# Nanobody substitutions against a VRR-NUC domain-containing protein

The target is a VRR-NUC domain-containing protein from unclassified Muribaculaceae.

Target sequence: MNLESKIQNKIIKRYKAMGYLVVKISLCNLNGFPDLMLLKDGKASFVEVKRPGQQPRPLQEYRLKELRDAGFDAFVLTE

Starting nanobody, numbered sequentially along the chain: QVQLQESGGGLVQAGGSLRLSCAASGNSFSSYVMGWYRQAPGKEREFVAAIDWSGSTNYADSVKGRFTISRDNAKNTVYLQMNSLKPEDTAVYYCASLLGDYWGQGTQVTVSS

Structure prediction before any mutation:
Amino acid sequence: MNLESKIQNKIIKRYKAMGYLVVKISLCNLNGFPDLMLLKDGKASFVEVKRPGQQPRPLQEYRLKELRDAGFDAFVLTE
Amino acid sequence: QVQLQESGGGLVQAGGSLRLSCAASGNSFSSYVMGWYRQAPGKEREFVAAIDWSGSTNYADSVKGRFTISRDNAKNTVYLQMNSLKPEDTAVYYCASLLGDYWGQGTQVTVSS
Repeated sequence: MNLESKIQNKIIKRYKAMGYLVVKISLCNLNGFPDLMLLKDGKASFVEVKRPGQQPRPLQEYRLKELRDAGFDAFVLTE
Repeated sequence: QVQLQESGGGLVQAGGSLRLSCAASGNSFSSYVMGWYRQAPGKEREFVAAIDWSGSTNYADSVKGRFTISRDNAKNTVYLQMNSLKPEDTAVYYCASLLGDYWGQGTQVTVSS
């Protein structure tokens, strides 16, 4: 399991413990879409997971912007 | 833009208590998931505690029952109450916002035996 996958698993465990429904997106018609969707209290947030110091690829940045323009919280987590 | 500033670190004897504060500048604090992380010399930074906008919390196993995270949205401040401190808690403690990348400069906590 690589470092990014270990970070992703820690994030999943943390948010599940905080009462979120956490959805891992493994197949999507949109390339570069965020890895995780966090659902709680009628809100959705989208998370791109990266290693510390690693930047999202340009298409991933574009998808985060699209989601923010659509009114959703969308962000990169490294921990 | 959000800026985070930790305070309240210091030297304390084992078994003692400290309260850390994290002041946030900015007008979106109440919507953030806030967290505390720590890094001891020669170790990777590790998760300590998190609190979301609804007040739901999560703790690392190593601090559960000893540390309490809380937030005061009127003051844009997150707190970490650290009780029953152990030498193993010695680290630089960082406050962080989970909107990606807002981190404080850190505050040193040193627990002497």

All structures here are predicted, and every statement about binding rests on computational assessment of those structures rather than on measurement.

## Round 1

Together, p.Asn58Ser in CDR2 and p.Asp101Pro in CDR3 are predicted to strengthen binding. The starting nanobody has no reliable placement on the target, whereas this variant settles into one. Its Ser58 hydrogen-bonds to the backbone of target Arg14 and rests against Arg14 and Met18, both in a helix, while its Pro101 only grazes target Val76. Serine makes the more evident contacts, but neither substitution is tested alone. The variant becomes the parent sequence.

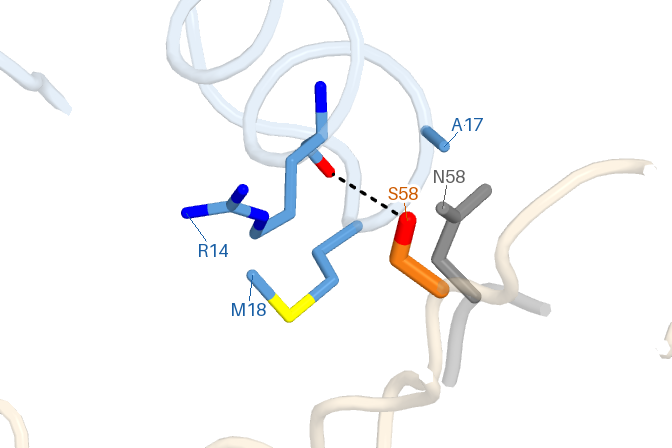
The p.Asn58Ser site beside target Arg14, Ala17 and Met18, with the old side chain gray, the new one orange and target residues blue. Throughout, dashed lines are the polar contacts of just the one model drawn; a bond that most other predictions lack is treated as absent in the text.

## Round 2

With p.Ser54Tyr in CDR2, predicted affinity decreases. The parent's serine hydrogen-bonds to target Lys40, while tyrosine lies against neighboring Asp41 instead. The longer side chain probably carries its hydroxyl too far to reach the lysine, and the new packing does not compensate. Ser54 stays.

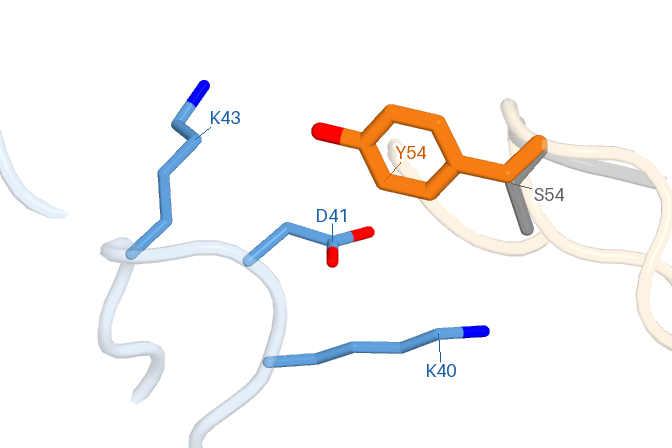
Close-up of p.Ser54Tyr with target Lys40, Asp41 and Lys43.

## Round 3

The CDR2 substitution p.Asp52Gly is expected to hurt binding severely. The parent's aspartate forms a salt bridge with target Lys40 and both hydrogen-bonds to and packs against target Tyr20. Glycine has no side chain to do any of this, and the model no longer places the nanobody with confidence. Asp52 appears to be an anchor and is retained.

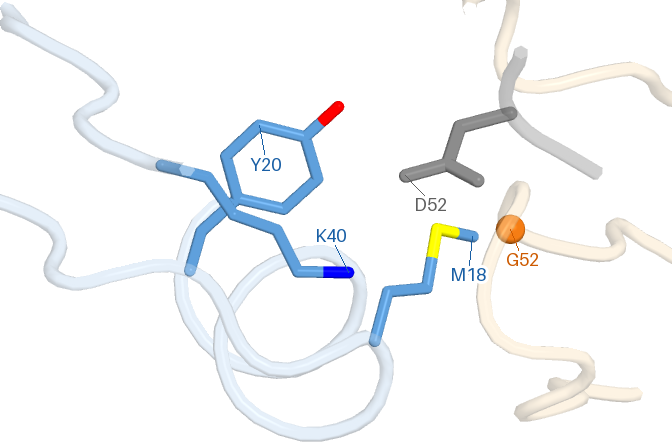
The p.Asp52Gly site with target Met18, Tyr20 and Lys40.

## Round 4

A variant carrying p.Ser54Trp and p.Thr57Trp, both in CDR2, comes out behind in the prediction. In the parent, Ser54 bonds to target Lys40 and Thr57 just brushes target Ala17 and Met18. The variant has no dependable binding geometry. Losing the serine hydroxyl and crowding the loop with large rings are both plausible causes. Neither substitution is kept.

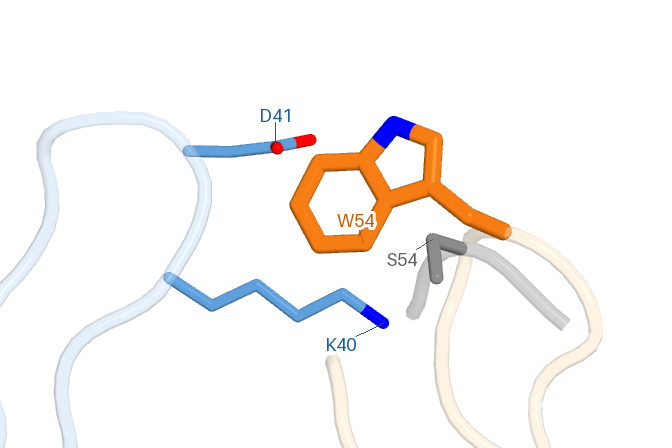
The p.Ser54Trp substitution near target Lys40 and Asp41.

## Round 5

In CDR1, p.Val33Tyr is predicted to weaken binding. The parent's valine sits against Tyr15 of the target helix, and with tyrosine the placement of the nanobody becomes uncertain. The space may suit a compact hydrophobic group better than an aromatic ring, so Val33 remains.

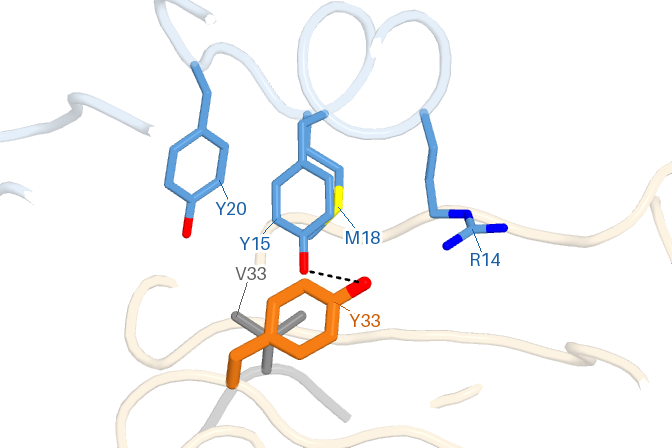
Close-up of p.Val33Tyr with target Arg14, Tyr15, Met18 and Tyr20.

## Round 6

Predicted affinity falls sharply with p.Ser58Arg in CDR2 and p.Leu98Lys in CDR3. The parent's Ser58 contacts target Arg14 and Met18, and its Leu98 packs against target Tyr15 and Leu77. No reliable complex emerges for the variant. A positive charge beside Arg14 could be repelled, and another on a hydrophobic patch could be costly to bury, but these effects cannot be separated. The parent sequence is unchanged.

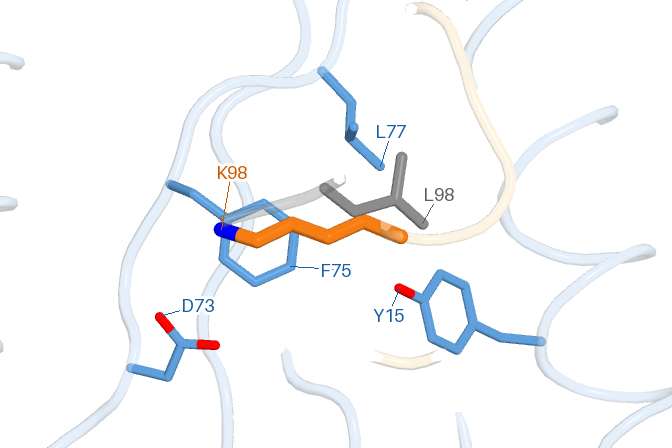
The p.Leu98Lys site with target Tyr15, Asp73, Phe75 and Leu77.

## Round 7

Combining p.Ile51Phe and p.Asp52Trp in CDR2 gives what is expected to be a much weaker binder. The parent's Ile51 hardly reaches target Met18, whereas its Asp52 engages target Tyr20 and Lys40. The variant cannot be positioned confidently. Given round 3, removal of the carboxylate could be explanation enough, although phenylalanine may contribute. Both substitutions are dropped.

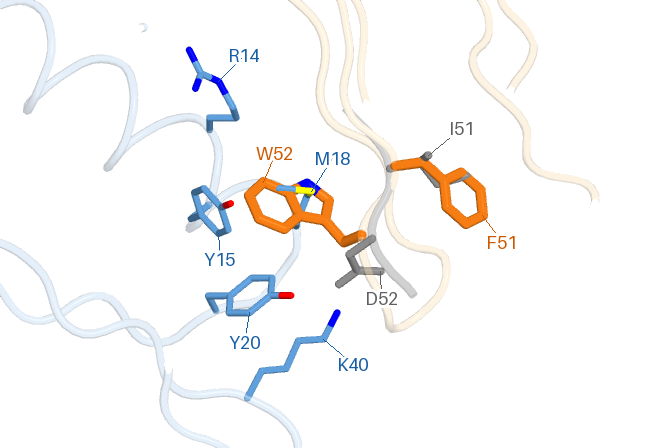
The p.Ile51Phe and p.Asp52Trp variant laid onto the parent's pose, with target Arg14, Tyr15, Met18, Tyr20 and Lys40.

## Round 8

The substitution p.Ser56Val in CDR2 is predicted to weaken binding greatly. The parent's serine lies against target Met18 and hydrogen-bonds to target Lys40. Valine is only a little larger, but it is branched and has no hydroxyl, and the modelled complex loses its defined arrangement. This suggests that the site needs a small polar group. Ser56 is retained.

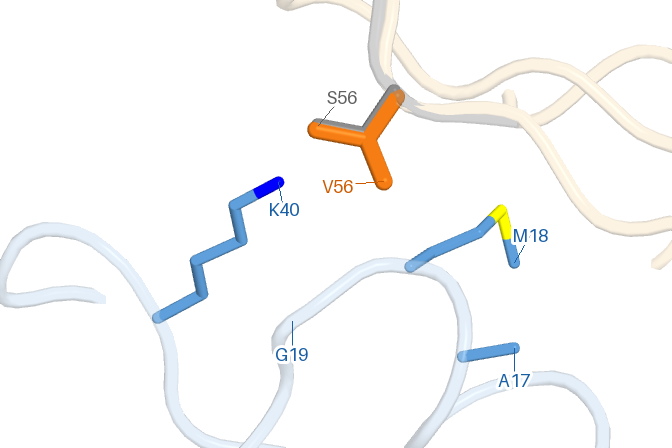
The p.Ser56Val variant laid onto the parent's pose, near target Ala17, Met18, Gly19 and Lys40.

## Round 9

Paired in CDR2, p.Ser56Val and p.Ser58Asp come out far behind in the prediction. The parent's serines contact target Lys40, Met18 and Arg14, but the variant finds no trustworthy placement. Valine alone already has this effect, so little can be learned about aspartate beyond its failure to offset the loss. Neither is carried forward.

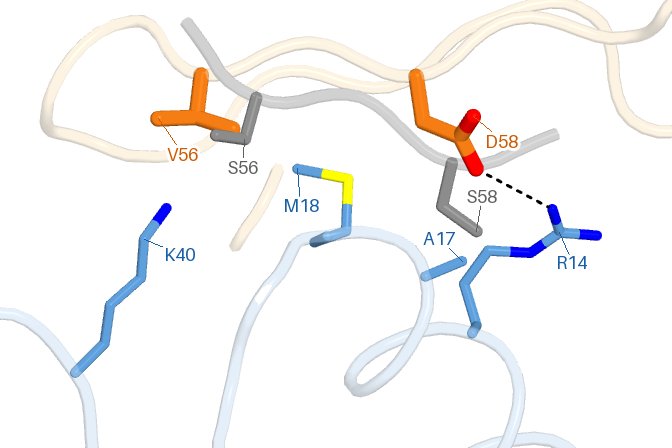
Close-up of p.Ser56Val and p.Ser58Asp with target Arg14, Ala17, Met18 and Lys40.

## Round 10

In CDR3, p.Leu98Val and p.Pro101Asn leave predicted affinity essentially unchanged. Val98 keeps leucine's contact with target Leu77 but exchanges Tyr15 for Phe75, while Asn101 makes no consistent contact where proline grazed target Val76. Elsewhere, nanobody Ala50 gains packing against target Arg14 and nanobody Ser58 leaves target Met18. The gains and losses seem to balance, and the parent sequence stands.

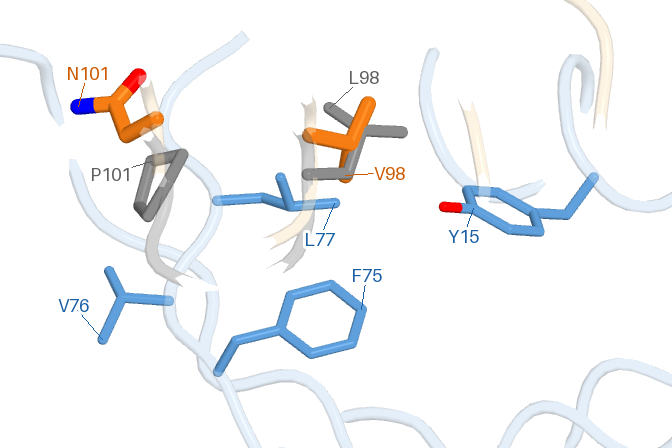
The p.Leu98Val and p.Pro101Asn sites with target Tyr15, Phe75, Val76 and Leu77.

## Round 11

A large decrease in predicted affinity follows p.Ser56Lys in CDR2. The parent's contacts with target Met18 and Lys40 give way to an unresolved binding geometry. Lysine would bring a like charge close to Lys40, but since neutral valine also fares badly, the shared cause is more likely loss of the small hydroxyl side chain. Ser56 stays.

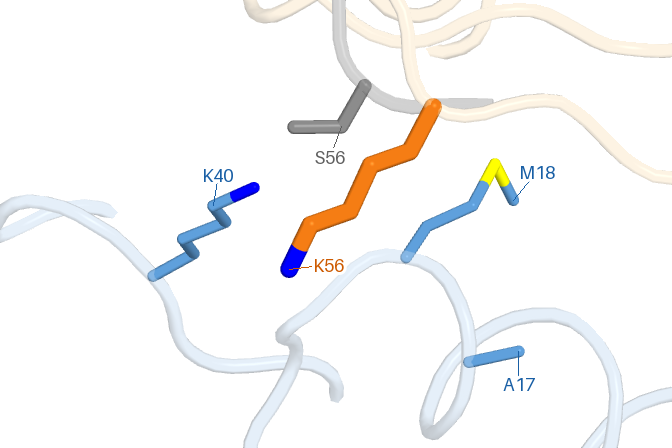
The p.Ser56Lys substitution beside target Ala17, Met18 and Lys40.

## Round 12

The CDR2 substitution p.Ile51Tyr is expected to hurt binding. Isoleucine brushes target Met18, while tyrosine has no stable contact with the target. Nanobody Ser56 gains a hydrogen bond to the target Met18 backbone, and nanobody Leu99 reaches target Tyr15. However, nanobody Val33 loses its packing with Tyr15, Tyr37 its hydrogen bond to Arg14, and Asp52 its packing with Tyr20. The larger ring probably acts indirectly by shifting its neighbors. Ile51 is kept.

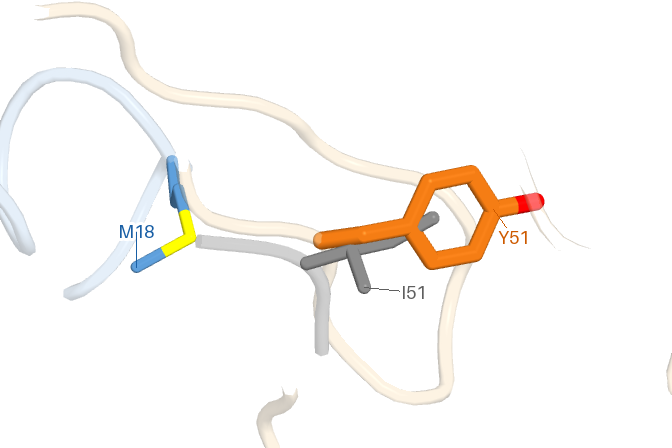
Close-up of p.Ile51Tyr with target Met18.

## Round 13

With p.Trp53Tyr in CDR2, predicted affinity increases. Tryptophan only packs against Asp41 in a target loop, whereas tyrosine packs there and also hydrogen-bonds to it. A phenolic hydroxyl is a good partner for a carboxylate, which may outweigh the packing that nanobody Val33 and Leu98 lose with target Tyr15. This variant becomes the parent sequence.

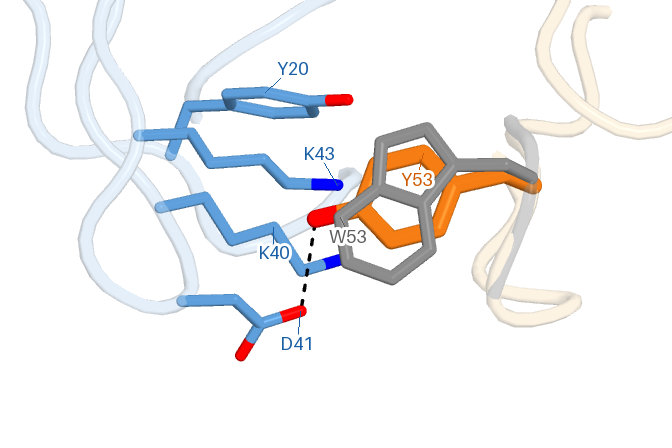
The p.Trp53Tyr site with target Tyr20, Lys40, Asp41 and Lys43.

## Round 14

In CDR3, p.Leu99Thr is predicted to strengthen binding. Leucine contacts target Phe75, and threonine touches both Phe75 and Asp73. Nanobody Pro101 now packs against target Leu77, although nanobody Ser58 loses its bond to the Arg14 backbone and its contact with Met18. A smaller residue may let CDR3 settle more comfortably against the target strand. Thr99 enters the parent sequence.

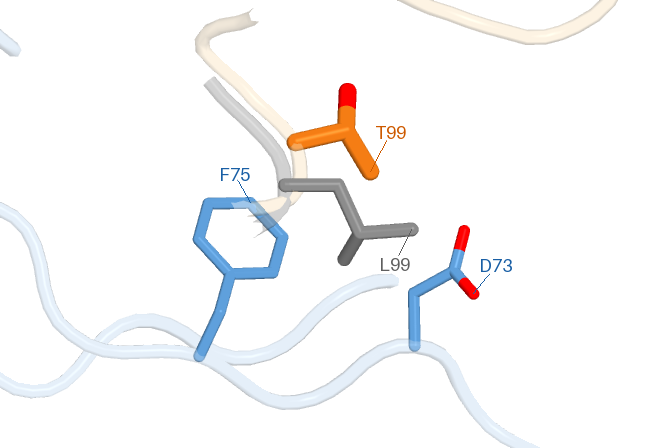
Close-up of p.Leu99Thr with target Asp73 and Phe75.

## Round 15

The CDR3 pair p.Leu98Tyr and p.Thr99Gly comes out ahead in the prediction. In the parent, Leu98 only skims target Arg14, Tyr15, Phe75 and Leu77. Tyrosine packs against all of them and hydrogen-bonds to Arg14, bridging helix and strand. Gly99 gives up threonine's packing with target Asp73 and Phe75, just brushing the latter. Nanobody Val33 regains target Tyr15 and Ala50 meets Arg14, while Pro101 leaves Leu77. The ring plausibly fills the site while glycine gives it room, but their contributions are not isolated. Both are carried forward.

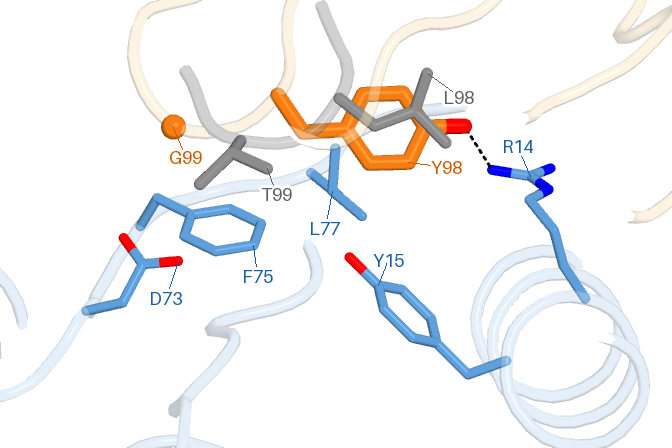
The p.Leu98Tyr and p.Thr99Gly sites with target Arg14, Tyr15, Asp73, Phe75 and Leu77.

## Round 16

The substitution p.Thr57Ile in CDR2 is expected to give a far weaker binder. Threonine and isoleucine both make only glancing contact with target Ala17 and Met18, so the contacts do not explain the result. Thr57 remains.

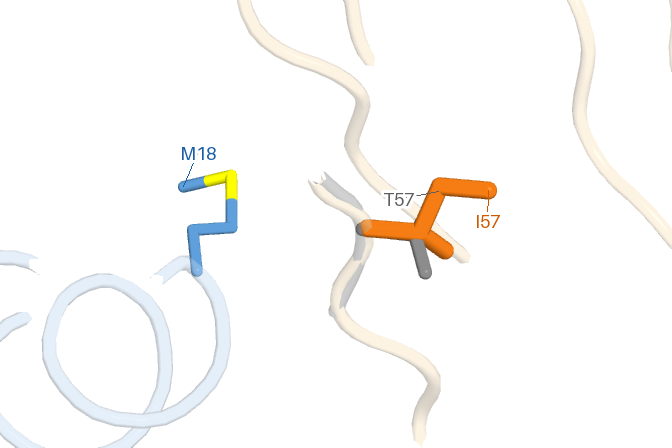
The p.Thr57Ile substitution near target Met18.

## Round 17

Together, p.Asp52Tyr in CDR2 and p.Gly99Thr in CDR3 are predicted to weaken binding drastically. The parent's Asp52 holds target Tyr20 and Lys40 and its Gly99 grazes target Phe75, but the variant has no convincing placement. Threonine was accommodated earlier, though beside Leu98, while every variant lacking Asp52 fares badly. The lost carboxylate is thus the likelier cause. Neither substitution is adopted.

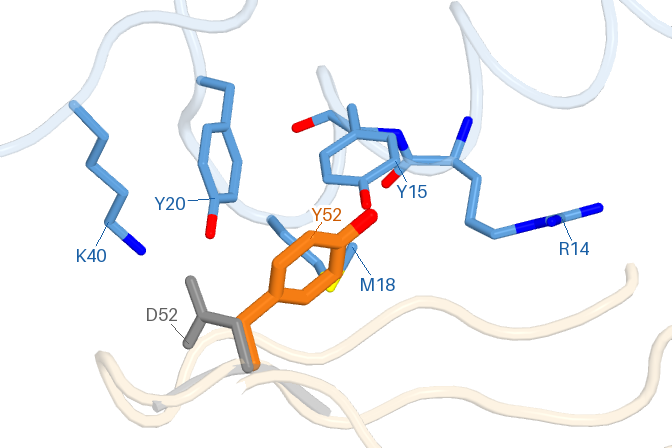
The p.Asp52Tyr site in the variant laid onto the parent's pose, with target Arg14, Tyr15, Met18, Tyr20 and Lys40.

## Round 18

Predicted affinity drops steeply with p.Ser54Gln and p.Ser58Asp in CDR2. Gln54 lacks serine's hydrogen bond to target Lys40 and scarcely reaches Asp41. Asp58 keeps the packing with target Arg14 and adds Ala17, but forms no salt bridge. Nanobody Tyr53 also loses its bond to target Asp41, Asp61 its salt bridge with Lys13, and Tyr98 its packing with Phe75. The disturbance is widespread and cannot be assigned to either substitution. The parent sequence stands.

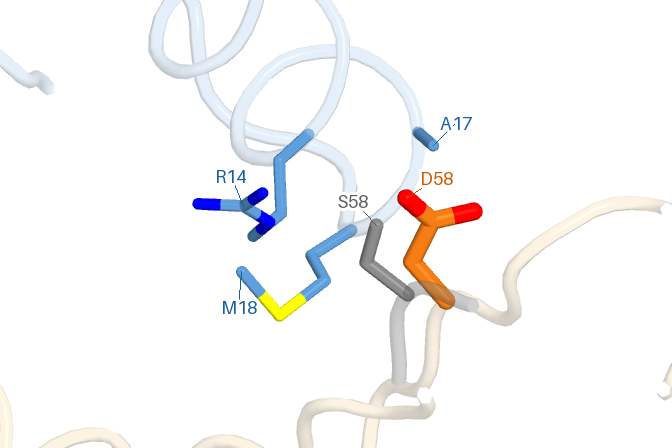
Close-up of p.Ser58Asp with target Arg14, Ala17 and Met18.

## Round 19

In CDR2, p.Ser54His is expected to hurt binding substantially. Histidine packs against and hydrogen-bonds to target Asp41, but serine's bond to target Lys40 disappears, as does the bond from nanobody Tyr53 to Asp41. Histidine seems to take over its neighbor's partner while abandoning its own. Ser54 is retained.

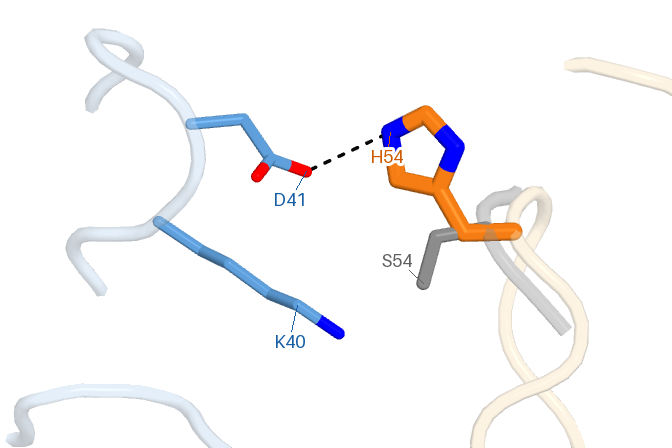
The p.Ser54His site with target Lys40 and Asp41.

## Final design

The round 15 variant is the best overall, with a confidently modelled interface and far stronger predicted binding than the starting nanobody. It carries p.Trp53Tyr, p.Asn58Ser, p.Leu98Tyr, p.Leu99Gly and p.Asp101Pro.

Final sequence: QVQLQESGGGLVQAGGSLRLSCAASGNSFSSYVMGWYRQAPGKEREFVAAIDYSGSTSYADSVKGRFTISRDNAKNTVYLQMNSLKPEDTAVYYCASYGGPYWGQGTQVTVSS

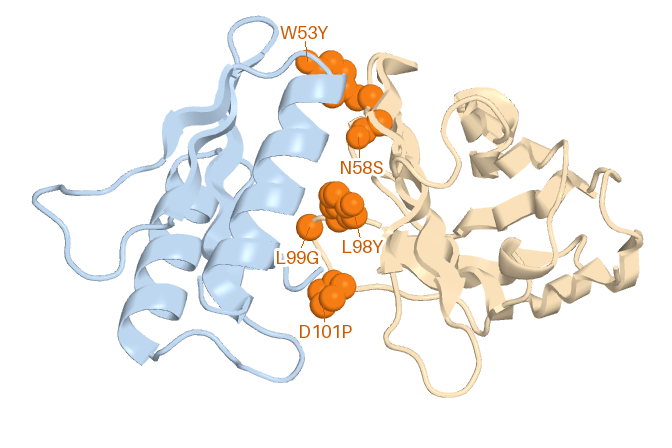
The final complex, with the target pale blue, the nanobody pale orange and side chains that differ from the start shown as orange spheres.

## What the target wants from a binder

The predictions favor a compact polar cluster in CDR2 around target Lys40. Nanobody Asp52 supplies the negative charge and also engages target Tyr20, while Ser54 and Ser56 supply short hydroxyl side chains. Next to them, Tyr53 offers both a ring and a hydrogen bond to target Asp41.

The surface formed by target Arg14, Tyr15, Phe75 and Leu77 favors tyrosine at nanobody position 98, tested only with glycine at 99. Small side chains at nanobody positions 33, 50 and 58 fit against the target helix. The framework contributes too, though it is never varied: Tyr37 and Phe47 meet target Arg14, Tyr37, Arg45 and Trp103 engage target Glu79, and Asp61 pairs with target Lys13.

The predictions disfavor replacing Asp52, enlarging Ser54 or Ser56, and placing aromatic rings at 33 or 51. Thr57 is also best left alone despite its faint contacts. Charged residues at 58 or 98 appear only in unfavorable combinations, so the evidence against them is weaker.